Nanobody variants against a Phaeobacter helix-turn-helix protein

The nanobody covers two helical stretches of a helix-turn-helix domain-containing protein from Phaeobacter. This surface mixes glutamates and basic residues with a small nonpolar patch of leucine, valine and threonine. All structures here are models, and every effect on binding is a computational judgment drawn from how a predicted interface scores, not a measurement.

Target sequence: MASKMTNCIKDIKTRREELGLSQVELCRRAGLTSSNYVCRLEGGKIAGPSHGTVVAILDALAEAEKETVK

Starting nanobody: QVQLQESGGGLVQPGGSLRLSCAASGFTPRGYVDSWVRQAPGEGREWVSSIFYRSGRAYYADSVKGRFTIARDNVKNTLYLLMDSLKSDDTAVYYCARLDIRRGLTSWGQGTQVTVSS

Predicted complex (target, then binder):
């Protein structure tokens, strides 16, 4: 049974790739200190990511999407 | 190249509803954003709503939030704008546009007139 977090992570990857953003660039836009965090998250290597970190990534995606549509 | 054709415009009373359609044909890029943009007489073009093809994420201008809904039918390759609670300020020619994200190129339809008369 796929977890709700697994579905959330797939959505992050789909949105990131559609925008043409690298994993490193998404980390930078989300203000993350680790430049490999998104890579590890998408690879399923992070058990229980913090709510604040996920929100930062989602906010960065939303801002990039809004900038694309202008 | 993609060709876009709008339909579904017309005359409607304030508070009424309309559904606009935009049929797409020809080349379809691998990643794109479909948009509705409107132009009232004597005004510049105003962005209304957009939807991302892969993710399905939709965005709306503040002036239409809660009244308009953008949608796609991928089987028919057709974009819709469902407009409810129409006001006289919504009177405009409505255009659909497809942005090829990777190339940065936008294709435009010819427009459909929406008139909301009191």

At the start, CDR2 supplies most of the interface. Its Phe52 lies across target Glu18, Leu19, Glu65, Thr68 and Val69, while the backbone of binder residues 53 to 55 hydrogen-bonds to Glu18. Binder Arg57 and Tyr59 engage target Glu65, and binder Trp47 and Ser50 rest against target Val69. Each variant is built on the current lead and compared with it, beginning with this design.

Asp100→Glu in CDR3 leaves predicted binding essentially unchanged. Neither acid makes a lasting contact with the target, so the extra methylene presumably has nothing to reach. Asp100 stays.

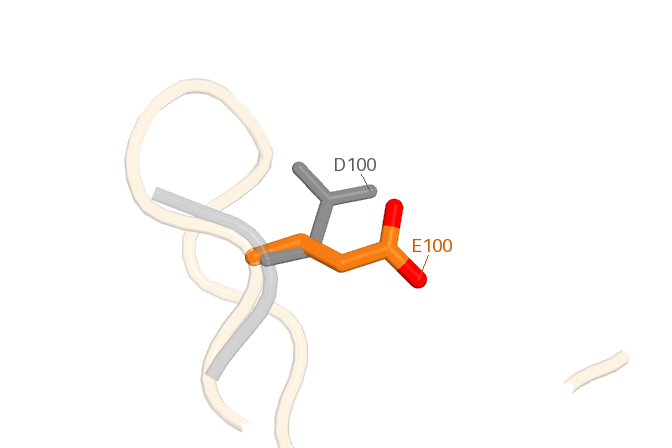
Asp100→Glu, with no target residue near enough to draw; close-ups show old side chains in gray, new ones in orange and target residues in blue. Only one of the repeated predictions is pictured each time, with dashes for its possible hydrogen bonds; the text counts only contacts that most of the models share.

Tyr32→Arg/Arg57→Leu/Ile101→Arg is far inferior by the score and is dropped. The nanobody can no longer be placed reliably on the target. Its Tyr32 and Ile101 only graze target Glu18 in the lead, but Arg57 forms a salt bridge with target Glu65 that leucine cannot make. That loss is a plausible cause, though the three mutations cannot be separated.

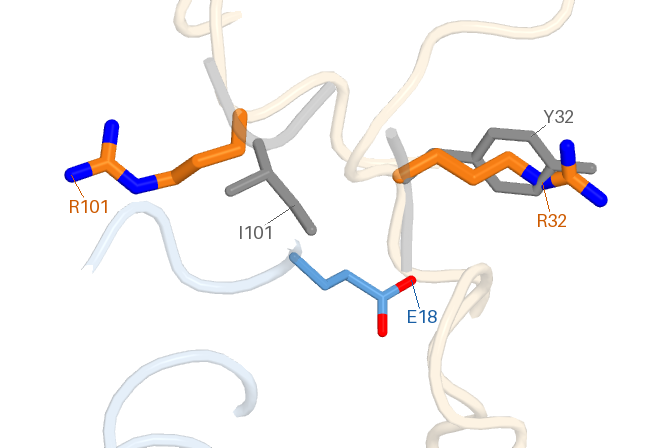
Ile101→Arg and Tyr32→Arg, overlaid on the lead's pose, with target Glu18.

With Pro29→Ser/Val33→Ala/Asp100→Glu, predicted binding is greatly reduced, and no dependable binding mode emerges. The contacts do not explain this: binder Pro29 and Asp100 have no steady partner, and Val33 only brushes target Thr68 and Val69. Losing the proline might loosen CDR1, but that is conjecture. The lead stands.

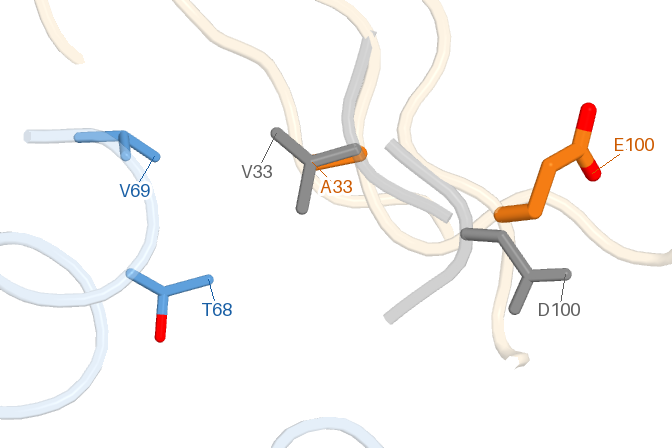
Val33→Ala and Asp100→Glu, overlaid on the lead's pose, with target Thr68 and Val69.

Phe52→Arg/Tyr53→Lys also scores as far inferior and is discarded, its position on the target uncertain. Binder Tyr53 holds target Glu18 through its backbone, which lysine could do too. Suspicion therefore falls more on position 52, where a flexible, charged chain replaces a ring that spans both target helices.

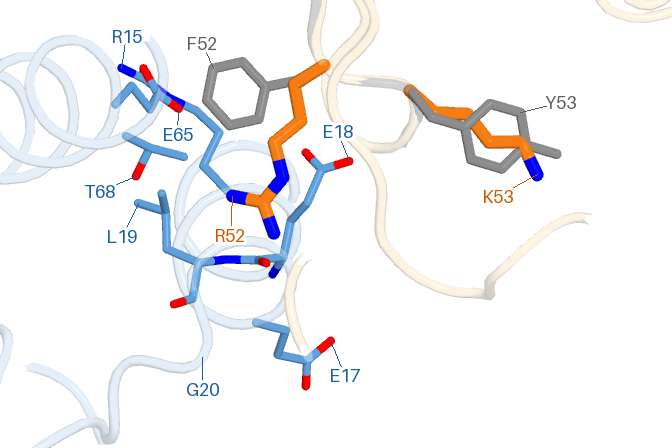
Phe52→Arg/Tyr53→Lys, superimposed on the lead's pose, with target residues including Glu18, Leu19, Glu65 and Thr68.

Leu99→Arg in CDR3 improves predicted binding and becomes the current lead. Leucine scarcely reaches target Thr68, whereas the longer arginine donates a hydrogen bond to its backbone. Binder Ile101 also settles against target Leu19. The gain belongs to this one mutation and probably reflects closer engagement of CDR3.

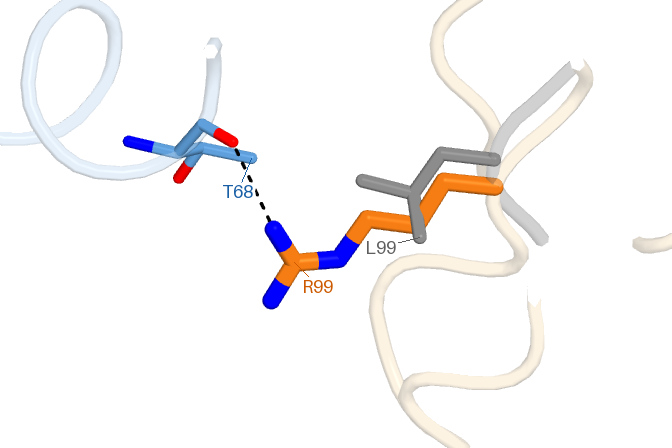
Leu99→Arg beside target Thr68.

Tyr53→Val/Arg54→Tyr/Ile101→Met reduces predicted binding and is not kept. Both CDR2 positions retain their backbone hydrogen bonds to target Glu18, but Tyr54 cannot reproduce the arginine's salt bridge with target Glu17. In CDR3, Met101 leans on target Thr68, where isoleucine covers Glu18 and Leu19. Either difference could contribute.

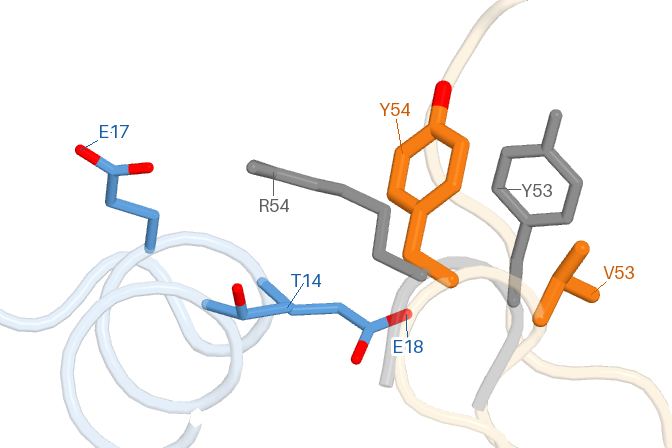
Arg54→Tyr and Tyr53→Val with target Thr14, Glu17 and Glu18.

For Ser50→Phe/Ser55→Asn/Arg102→Gln, predicted binding is sharply reduced, so the lead is retained. The variant has no trustworthy placement, leaving only the old contacts as a guide. Binder Ser50 sits against target Val69, where a phenyl ring may not fit. The mutations also put at risk the hydrogen bonds from Ser55 to target Glu18 and from Arg102 to the backbone of target Glu17.

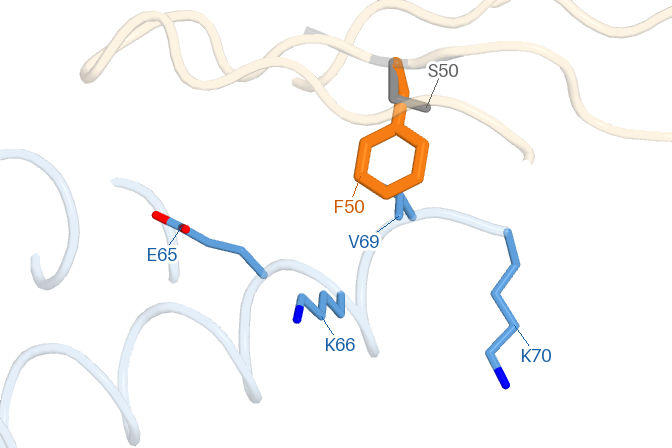
Ser50→Phe, overlaid on the lead's pose, with target Glu65, Lys66, Val69 and Lys70.

The CDR1 pair Gly31→Asn/Val33→Ala is superior by the score, and both mutations are carried forward. Asn31 lays a side chain against target Glu18, where glycine has no steady contact, while Ala33 remains at the fringe of target Val69. Elsewhere, binder Arg99 gains packing against Thr68 and binder Trp47 loses it against Val69. The added Glu18 contact is an attractive explanation, but neither mutation is tested alone.

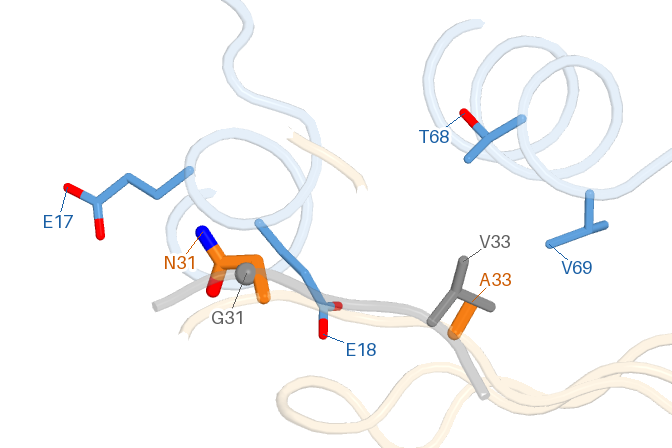
Gly31→Asn/Val33→Ala with target Glu17, Glu18, Thr68 and Val69.

Phe52→Pro greatly reduces predicted binding and is rejected. This single change is enough to leave the complex without a well-defined arrangement. Proline removes the ring that covers target Glu18, Glu65, Thr68 and Val69, and its constrained backbone may also distort the adjoining CDR2 turn.

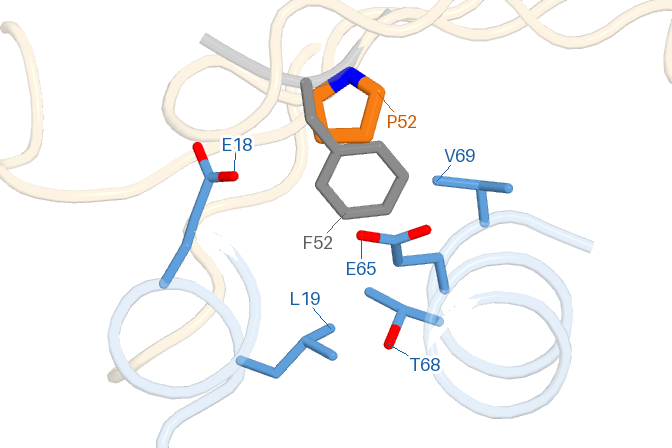
Phe52→Pro, superimposed on the lead's pose, with target Glu18, Leu19, Glu65, Thr68 and Val69.

After Thr106→Leu in CDR3, predicted binding is about unchanged, and threonine stays. Neither residue engages the target consistently. Binder Arg57 picks up some packing against target Glu65, with no evident benefit.

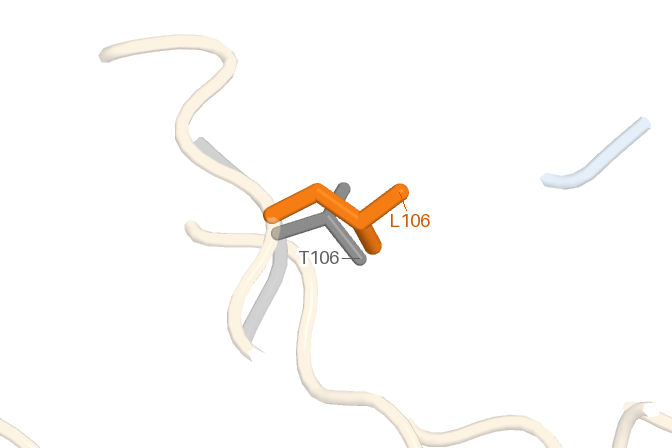
Thr106→Leu, with no target residue close enough to draw.

Tyr59→Trp/Ile101→Arg is far inferior by the score and is set aside. Trp59 keeps the tyrosine's packing against target Ala62, Glu65 and Lys66 and adds Val69, but the hydrogen bond to Glu65 is gone. Arg101 bonds to the backbone of target Glu18 while giving up the isoleucine's contacts with Leu19 and Thr68. The new contacts apparently fail to compensate for the lost hydroxyl, the lost nonpolar cover, or both.

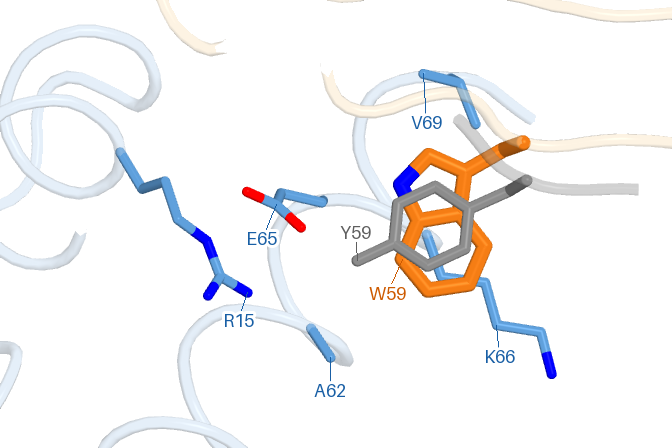
Tyr59→Trp with target Arg15, Ala62, Glu65, Lys66 and Val69.

Phe52→Val/Arg99→Lys/Ile101→Leu brings a large reduction in predicted binding and is not adopted. Of the ring's target partners, Val52 keeps only Glu65, and binder residues 53 to 55 lose their backbone bonds to Glu18. Leu101 merely skims the surface, although Lys99 still bonds to the backbone of target Thr68. One reading is that the bulk of Phe52 helps hold CDR2 in register, but the change at 101 may share the blame.

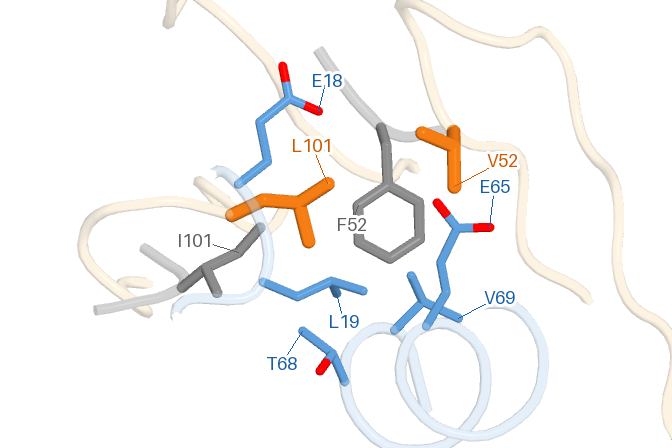
Phe52→Val and Ile101→Leu with target Glu18, Leu19, Glu65, Thr68 and Val69.

On its own, Arg99→Lys leaves predicted binding roughly unchanged, and the lead keeps arginine. Lysine makes the same backbone hydrogen bond and packing contact with target Thr68, so either long, basic donor seems to serve. This points to positions 52 and 101 as the likelier sources of the preceding loss.

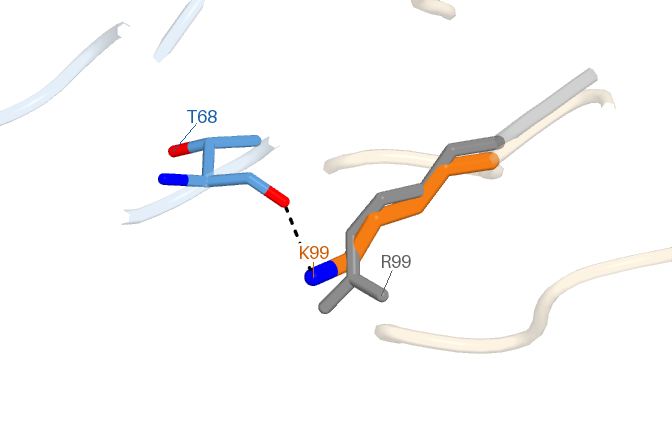
Arg99→Lys beside target Thr68.

With Tyr32→Ser/Tyr53→Arg/Arg102→His, predicted binding is improved, giving a new lead. In the outgoing lead Arg102 no longer has a steady contact, whereas His102 hydrogen-bonds to the backbone of target Glu17, Glu18 and Gly20 and rests against Gly20. A compact polar ring may suit this spot, where the helix gives way to a loop and exposes its backbone. Ser32 remains marginal to Glu18, Arg53 keeps the backbone bond to it, and binder Arg54 and Trp47 regain their respective contacts with Glu17 and Val69. Histidine is the likeliest contributor, though it is not isolated.

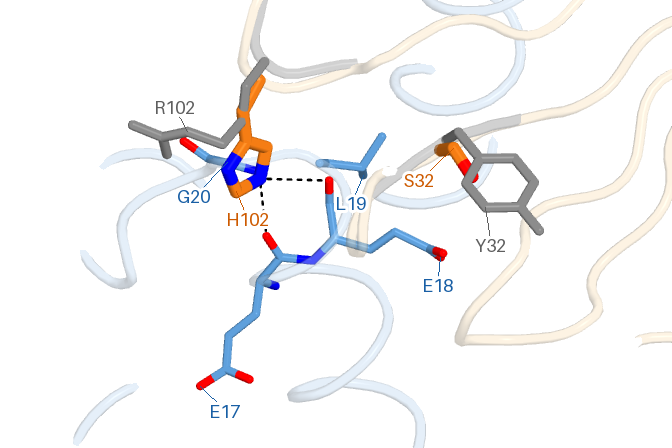
Arg102→His and Tyr32→Ser with target Glu17, Glu18, Leu19 and Gly20.

Ala33→Tyr/Arg54→Met/Arg57→Asp is far inferior by the score and is dropped, with no reliable docking geometry. The mutations remove the salt bridges to target Glu17 and Glu65. Although binder Arg57 lies near the like-charged target Arg15, an aspartate there would probably be repelled by Glu65 instead. Tyrosine at 33 may also crowd the interface.

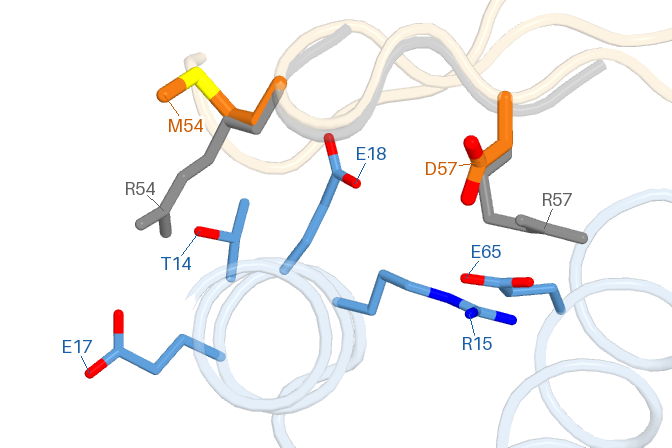
Arg54→Met and Arg57→Asp, overlaid on the lead's pose, with target residues including Arg15, Glu17, Glu18 and Glu65.

Phe52→Asn/Arg57→Phe/Arg99→His strongly reduces predicted binding and is not kept. Again the nanobody's placement is uncertain. Its Arg99 only grazes target Thr68 in this lead, so losing the central ring and the salt bridge to target Glu65 seems the more probable cause.

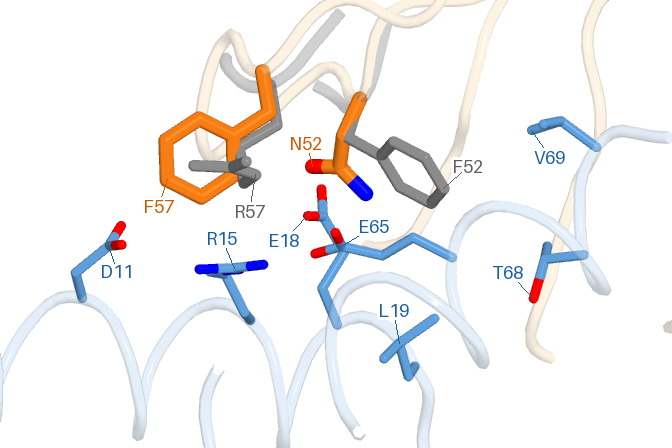
Phe52→Asn and Arg57→Phe, superimposed on the lead's pose, with target residues including Arg15, Glu18, Leu19, Glu65 and Val69.

The best design overall carries Gly31→Asn/Tyr32→Ser/Val33→Ala/Tyr53→Arg/Leu99→Arg/Arg102→His. It is far superior to the start by the score, and its interface is predicted with confidence.

Final nanobody: QVQLQESGGGLVQPGGSLRLSCAASGFTPRNSADSWVRQAPGEGREWVSSIFRRSGRAYYADSVKGRFTIARDNVKNTLYLLMDSLKSDDTAVYYCARRDIHRGLTSWGQGTQVTVSS

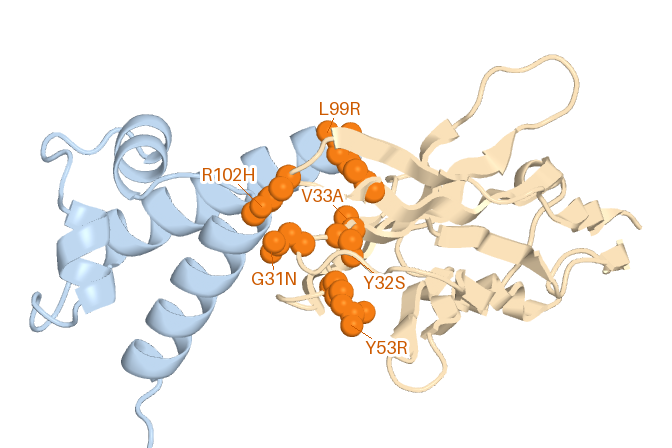
The whole final complex, with the target in pale blue, the binder in pale orange and side chains that differ from the start as orange spheres.

Against this target, the predictions favor a binder centered on Phe52, whose ring bridges the two helices, next to a CDR2 backbone that grips target Glu18. That grip survives with tyrosine, valine or arginine at binder position 53. They also favor a partner for each target glutamate: Arg54 for Glu17, Ser55 and Asn31 for Glu18, and Arg57 and Tyr59 for Glu65. Binder Trp47 and a small residue at 50 cover target Val69. In CDR3, the favored set is arginine or lysine at 99 near target Thr68, isoleucine at 101 over target Leu19 and Thr68, and histidine at 102 against the exposed helix end. The single changes tried at binder positions 100 and 106 make little difference.

The clearest thing to avoid is replacing Phe52, since every variant that does so has much lower predicted binding. The predictions also disfavor removing the arginines at 54 and 57, adding bulk at 50, and exchanging Tyr59 or Ile101, although those warnings rest on variants with several mutations at once.